Mutating a helical minibinder against a DUF1795 protein

The starting design is a 64-residue minibinder that lays its second helix between a helix and a sheet of its target, a DUF1795 domain-containing protein from Roseivirga. Its first helix adds polar contacts with a target loop. All structures here are modelled, so every effect on binding is a prediction rather than a measurement.

Target: MFLKMILPAILGVLLMPSQLSSNNESENLLYSIGDELEYLAQNGKFGITMPGEYTVSKVVGESTNTIKVTSTIGEETYLFSWTLHTELLGDHKGLADVSLESFNEQVQGDILNQDIYKYKSNEGKKATISLMEGQAICFYRVILMEQYQFQMVVVTGDTELDEAGKKFLDSFKYSE

Starting binder: SEFEERRRAAQRVRDALRRLKRELEEAGDPGYEELIREVRKLIIAYEVIGAPFDLVEDLLKAMS

The predicted pose of the binder on its target:
Amino acid sequence: MFLKMILPAILGVLLMPSQLSSNNESENLLYSIGDELEYLAQNGKFGITMPGEYTVSKVVGESTNTIKVTSTIGEETYLFSWTLHTELLGDHKGLADVSLESFNEQVQGDILNQDIYKYKSNEGKKATISLMEGQAICFYRVILMEQYQFQMVVVTGDTELDEAGKKFLDSFKYSE
Amino acid sequence: SEFEERRRAAQRVRDALRRLKRELEEAGDPGYEELIREVRKLIIAYEVIGAPFDLVEDLLKAMS
């Protein structure tokens, strides 16, 4: 089971008092209100809207660079990553399957369902994955375009994707 | 450590495929063209496999 992370980000520029007095009340109002922050990369070529304050980290590989954008709000973790590969990626649908299988194997997950993720004229994969024998649920999306591999993740202790998670996953954008 | 071991294993396979592709190209035999294309596809697949490793590392930290 995911440990419930109760450390909400500071909301707004007013630096509202931290309100972790009772972890377990639903803090949807604090977490779902208006602190969305747009993340854009590559001169605005693509991005996603994060549900709150986020951190950006970079992983330098031998032939690839991966940027990870992470936000944890309440008991949910939101992650967007993009990887720039050294060559144009052909077979986008087949490679999206490969990415999903790799992700699921590495998290030792149980894929509950999967489907095509459509974005404009491009197709990737989306899946609902049970983690830690059902203690957490992961909503995973992957899509490949040009030399980029995009991954989007919401991890929650709940059984369903809430409105904030759906909005995050649906906010990915890519300019041709 | 087991996570890192799997990551390194995938990297070793990718690197072996790159060496194989280079050797096939250096042979200069037109009979190898289709094999070179298939090996290139495998190299790309192993590159794509690697990106989830980076993502999972952050998820494991978030879960701890």
């Amino acid at each position: 089971m995911f440990l419930k992370m109760i450390l909400p980000a500071i909301l707004g520029v007013l630096l509202m008092p931290s309100q972790l007095s009772s972890n377990n009340e639903s803090e949807n109002l604090l977490y779902s209100i208006g602190d969305e922050l747009e993340y854009l990369a590559q001169n605005g070529k693509f991005g996603i809207t994060m549900p709150g304050e986020y951190t950006v980290s970079k992983v330098v590989g031998e032939s690839t660079n991966t940027i990870k954008v992470t936000s944890t709000i309440g008991e949910e973790t939101y992650l967007f990553s993009w990887t720039l590969h050294t060559e144009l990626l052909g077979d986008h649908k087949g490679l999206a399957d490969v990415s999903l299988e790799s992700f699921n194997e590495q998290v030792q997950g149980d894929i509950l369902n999967q489907d095509i993720y459509k974005y404009k004229s491009n197709e990737g994969k989306k899946a609902t994955i049970s983690l830690m024998e059902g203690q957490a649920i992961c909503f995973y999306r992957v899509i490949l375009m040009e030399q980029y591999q995009f991954q989007m993740v919401v991890v929650t202790g709940d059984t369903e994707l809430d409105e904030a998670g759906k909005k995050f996953l649906d906010s990915f954008k890519y300019s041709e | 450590s087991e996570f890192e071991e799997r990551r390194r294993a995938a990297q070793r396979v990718r690197d072996a495929l790159r060496r194989l592709k280079r050797e096939l190209e250096e042979a200069g035999d037109p009979g190898y063209e289709e094999l070179i294309r298939e090996v290139r596809k495998l190299i790309i697949a192993y590159e794509v496999i690697g990106a989830p490793f980076d993502l999972v590392e952050d998820l494991l930290k978030a879960m701890s």

Each step mutates the incumbent, meaning the best binder so far, and is judged against it.

Step 1 is L59N, at a second-helix leucine that rests against target F103. Against this target, it makes for a worse predicted binder. The variant has no reliable placement, but a polar amide is plausibly a poor partner for an aromatic ring.

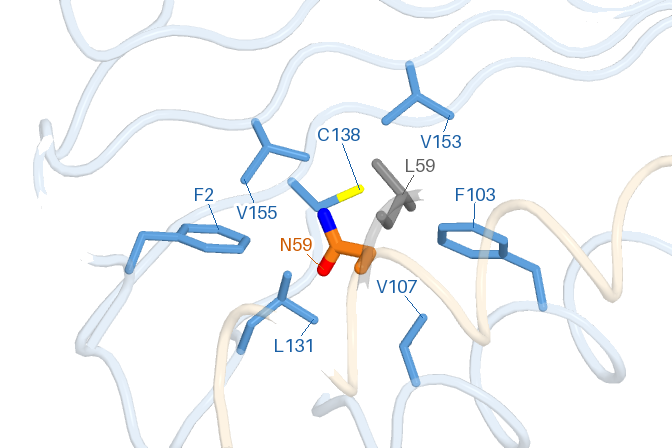
L59N overlaid on the earlier pose, with the old side chain gray, the new one orange, and target residues including F103, V153 and V155 blue. Only one of the repeated predictions is pictured each time, with dashes for its possible hydrogen bonds; a bond that most other predictions lack is treated as absent in the text.

Step 2 is R6F/D58K. R6, on the first helix, grazes target E105 and Q106, while D58, on the second, forms a salt bridge with target K68. On this prediction, the pair would weaken binding. No clear pose emerges. Repulsion between the new lysine and K68 is a reasonable suspect, though neither mutation is tested alone.

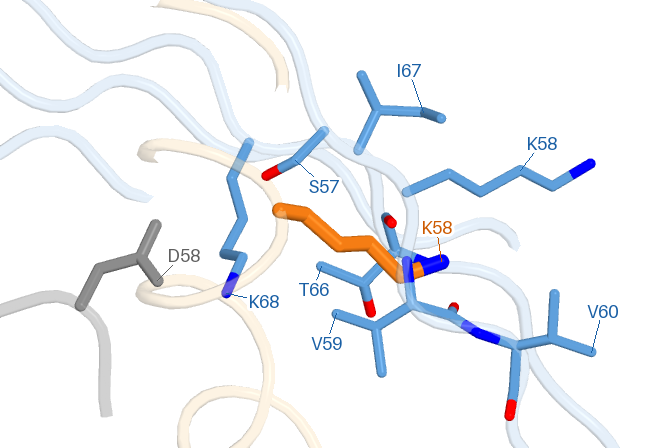
D58K overlaid on the earlier pose near target S57, T66 and K68.

Step 3, F53S/M63W, changes two second-helix residues: F53 leans on target Q106, and M63 on target F2 and M132. The pair likely disfavors complex formation. With the binder's position uncertain, the cause could be lost aromatic surface, added tryptophan bulk or both.

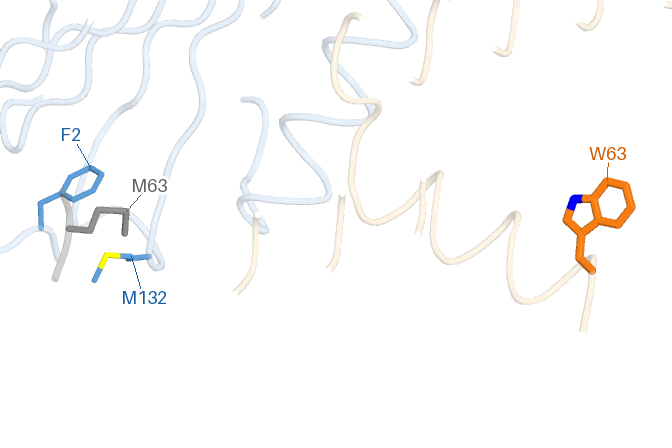
M63W overlaid on the earlier pose beside target F2 and M132.

Step 4 is L55Y, at a second-helix leucine nestled among target L79, F103, Q151 and V153. Modelled with the target, this variant seems a weaker binder. It does not settle into a pose, perhaps because tyrosine is too long and polar for this mostly hydrophobic pocket.

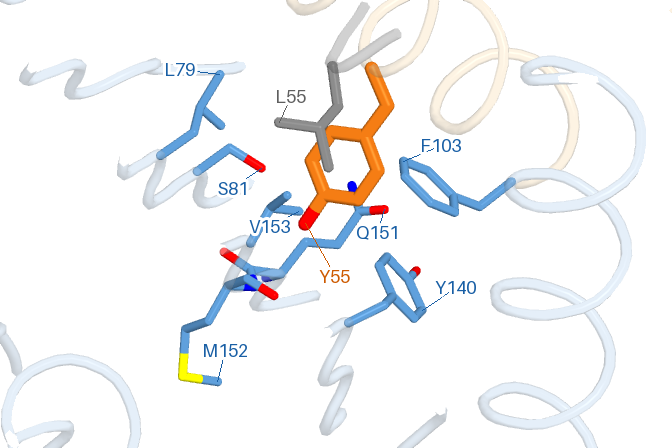
L55Y overlaid on the earlier pose among target L79, F103, Q151 and V153.

Step 5 is D15Y, at a first-helix aspartate close to the similarly charged target E62. It makes for a worse binder in the model. There is no dependable pose, and the contacts do not explain why removing an apparent repulsion should hurt.

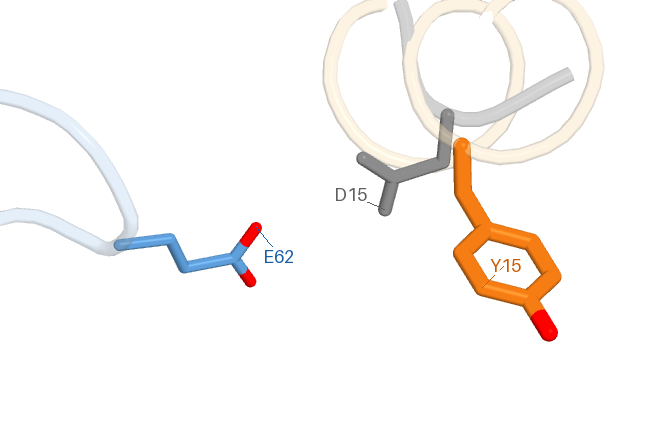
D15Y overlaid on the earlier pose next to target E62.

Step 6 is D54E. This second-helix aspartate sits against target V59 and T66, hydrogen bonds to T66 and has a backbone hydrogen bond with target K68. The mutation is predicted to make binding weaker. Its new contacts are uncertain, but since the charge is unchanged, side-chain length probably matters here.

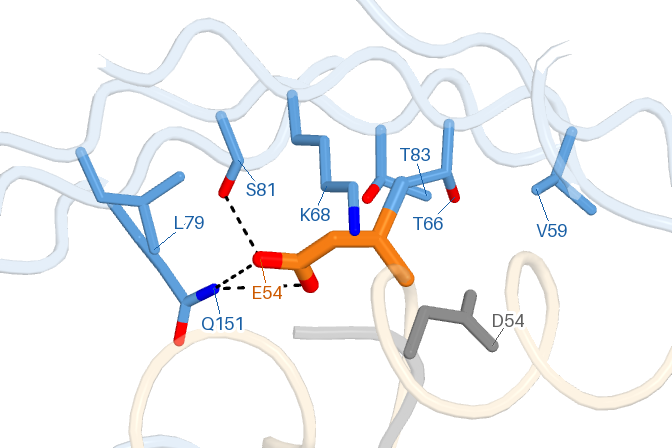
D54E with target V59, T66 and K68.

Step 7 is I49R, at a second-helix isoleucine that touches target V98 and S102 and shares a backbone hydrogen bond with S102. It likely favors complex formation by a large margin, and becomes the incumbent. Arginine keeps the packing and hydrogen bond with S102 and adds a salt bridge to target E105. The site may suit a long side chain that packs with its stem and exposes a charged tip.

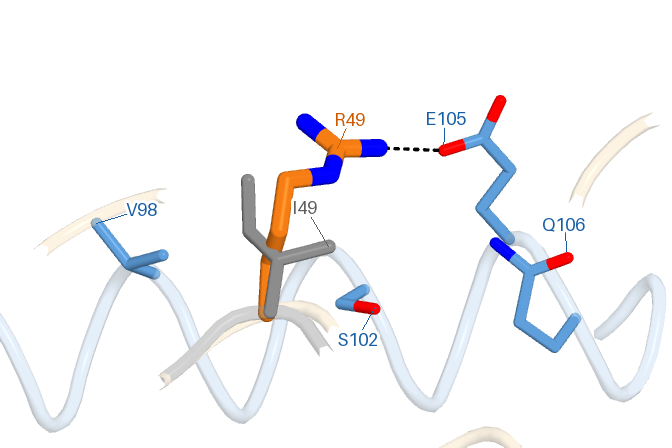
I49R with target V98, S102, E105 and Q106.

Step 8 adds V48L to the I49R design. This valine, just before the new arginine, contacts target L95, S99 and Q149, with a backbone hydrogen bond to Q149. The modelled variant appears to be a far weaker binder. No trustworthy pose results; leucine, which branches farther from the backbone, may be an awkward shape here.

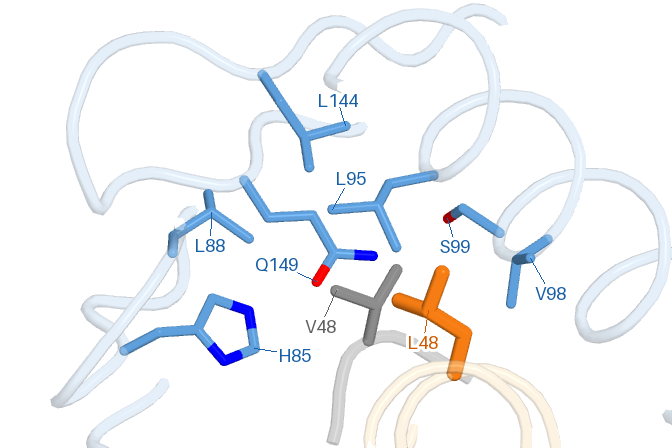
V48L overlaid on the earlier pose among target L95, S99 and Q149.

Step 9 tries V48I at the same valine, with the same target partners. In this background it makes for a far worse predicted binder. The placement is again uncertain. Isoleucine retains valine's beta branch, so even one extra carbon may be hard to accommodate in this design.

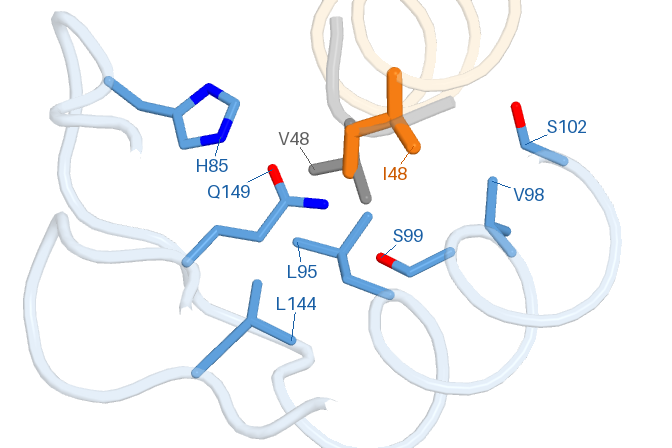
V48I with target H85, L95, S99 and Q149.

Step 10 is R6T. In the incumbent, this first-helix arginine hydrogen bonds to target Q106. On this prediction, binding would be much weaker. Threonine only brushes Q106, although binder D54 gains packing against target T66. The shorter side chain presumably cannot reach far enough to keep the hydrogen bond.

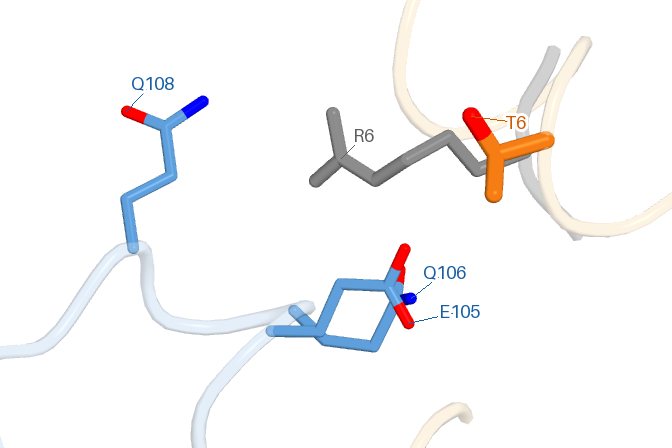
R6T with target E105, Q106 and Q108.

Step 11 is A51L, at a second-helix alanine lying against target T83 in the sheet. It likely disfavors complex formation strongly. The variant lacks a well-defined pose, which would fit a close approach with room for little more than a methyl group.

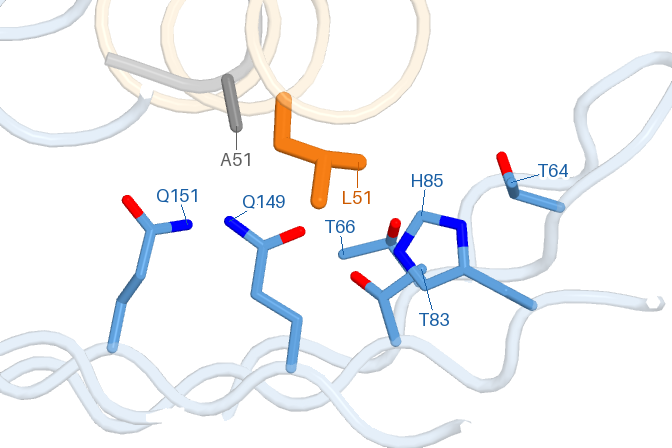
A51L with target T83, H85, Q149 and Q151.

Step 12 revisits L55Y, now with I49R present; the leucine still contacts target L79, F103, Q151 and V153. Modelled in the complex, the variant looks a much weaker binder. Again no firm pose appears, and losses in both backgrounds suggest that tyrosine fits this pocket poorly.

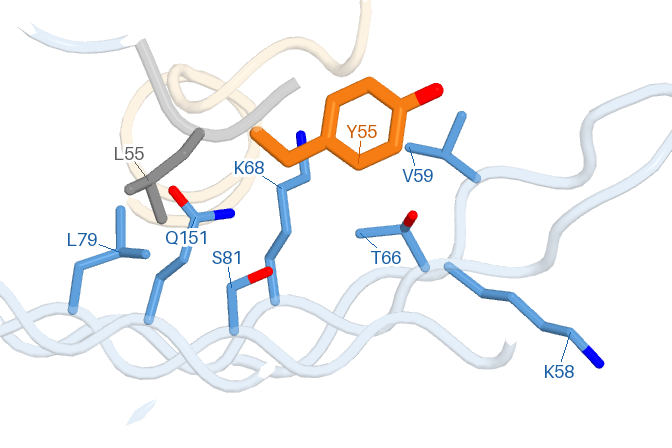
L55Y overlaid on the earlier pose near target K68, L79, S81 and Q151.

Step 13 is I44S, at a second-helix isoleucine that covers target L95. The result is a far worse binder by prediction. Its contacts cannot be assigned reliably, but a small polar serine probably gives up useful hydrophobic burial.

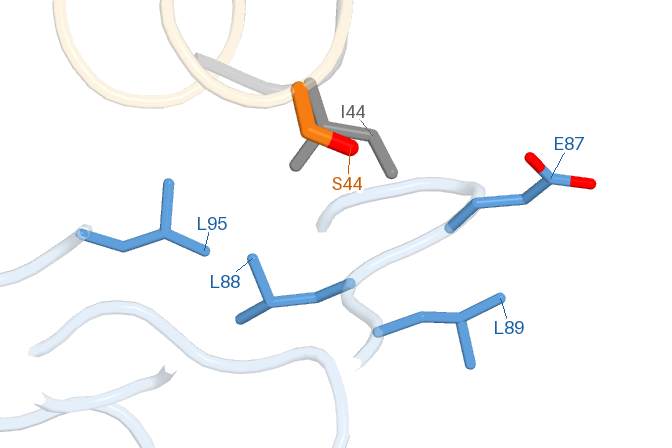
I44S overlaid on the earlier pose beside target E87, L88, L89 and L95.

Step 14 is P52V, at a second-helix proline facing target S99, S102 and F103. The prediction is for stronger binding, and I49R/P52V becomes the incumbent. Valine keeps the same partners while its neighbours adjust: binder I44 meets target L89, binder R49 meets target V98, and binder A51 gains a backbone hydrogen bond with target Q151. Removing the proline ring may let the backbone seat more comfortably. Notice that R49 loses its hydrogen bond to target S102 and its salt bridge to target E105, so neither looks essential.

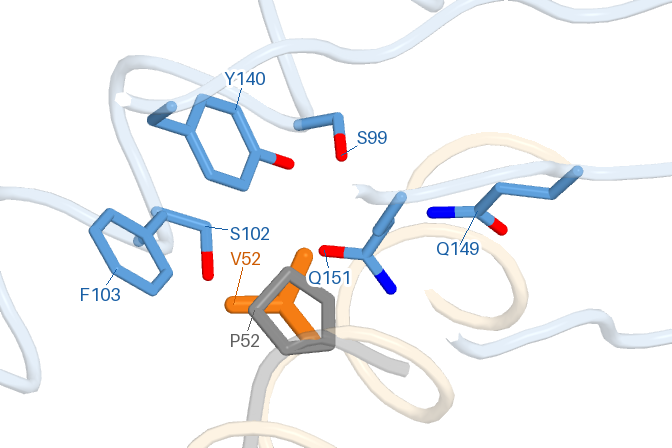
P52V with target S99, S102, F103 and Q151.

Step 15 is E47D/V48I, both on the second helix. E47 only skims target S63, T64, H85 and T86, while V48 still contacts target L95, S99 and Q149. The pair likely favors complex formation, and both are carried forward. D47 hydrogen bonds to S63 and rests on T64. I48 keeps valine's contacts, including the backbone hydrogen bond, and extends to target H85 and V98. Elsewhere, binder R14 gains a hydrogen bond to target S63, binder R49 gains packing against target S102, and binder I44 trades target L89 for E87.

V48I alone was heavily disfavored in step 9, so context seems to matter. E47D or the earlier P52V may make room for isoleucine, or E47D may simply outweigh its cost.

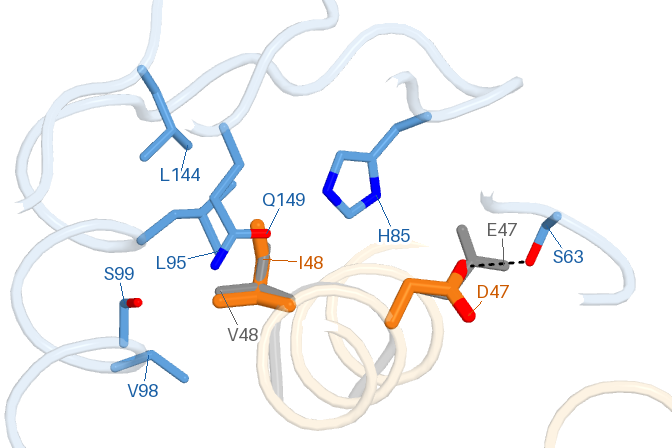
E47D/V48I with target S63, H85, L95, V98 and Q149.

Step 16 is E57N, at a second-helix glutamate that forms a salt bridge with target K68. The modelled variant seems a weaker binder, and the incumbent stays. Asparagine makes no lasting target contact, and binder R14 also loses its salt bridge to target E62 and its hydrogen bond to target S63. The charge pair at K68 may help hold the whole binder in register.

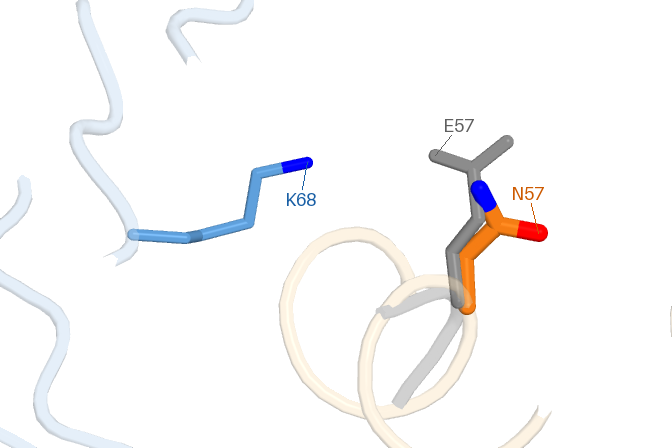
E57N with target K68.

The best design overall is E47D/V48I/I49R/P52V, predicted to bind far better than the start and with a confidently modelled interface.

Final binder: SEFEERRRAAQRVRDALRRLKRELEEAGDPGYEELIREVRKLIIAYDIRGAVFDLVEDLLKAMS

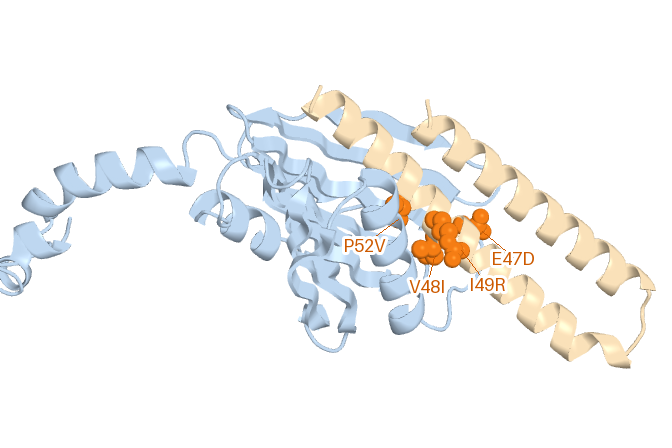
The final complex, with the target pale blue, the binder pale orange and the side chains that differ from the start as orange spheres.

For this target, the predictions favor a closely fitted hydrophobic face on the binder's second helix. Binder I44 and I48 cover target L95, while binder V52, L55, V56 and L59 surround target F103. Alanine is preferred to leucine at binder position 51, and valine to proline at 52. Position 48 favors a beta-branched residue, with isoleucine succeeding only alongside D47 and V52.

Around that core, the predictions favor polar side chains of suitable length. On the binder, that means arginine at 49 along the target helix, arginine at 6 to reach target Q106, a short aspartate at 54 against target T66, and acids at 57 and probably 58 facing target K68. Aspartate at 47, tested only together with I48, engages target S63. The changes they argue against are polar residues at 44 or 59, leucine at 48 or 51, tyrosine at 15 or 55, a longer acid at 54, and loss of the charged side chains at 6 or 57.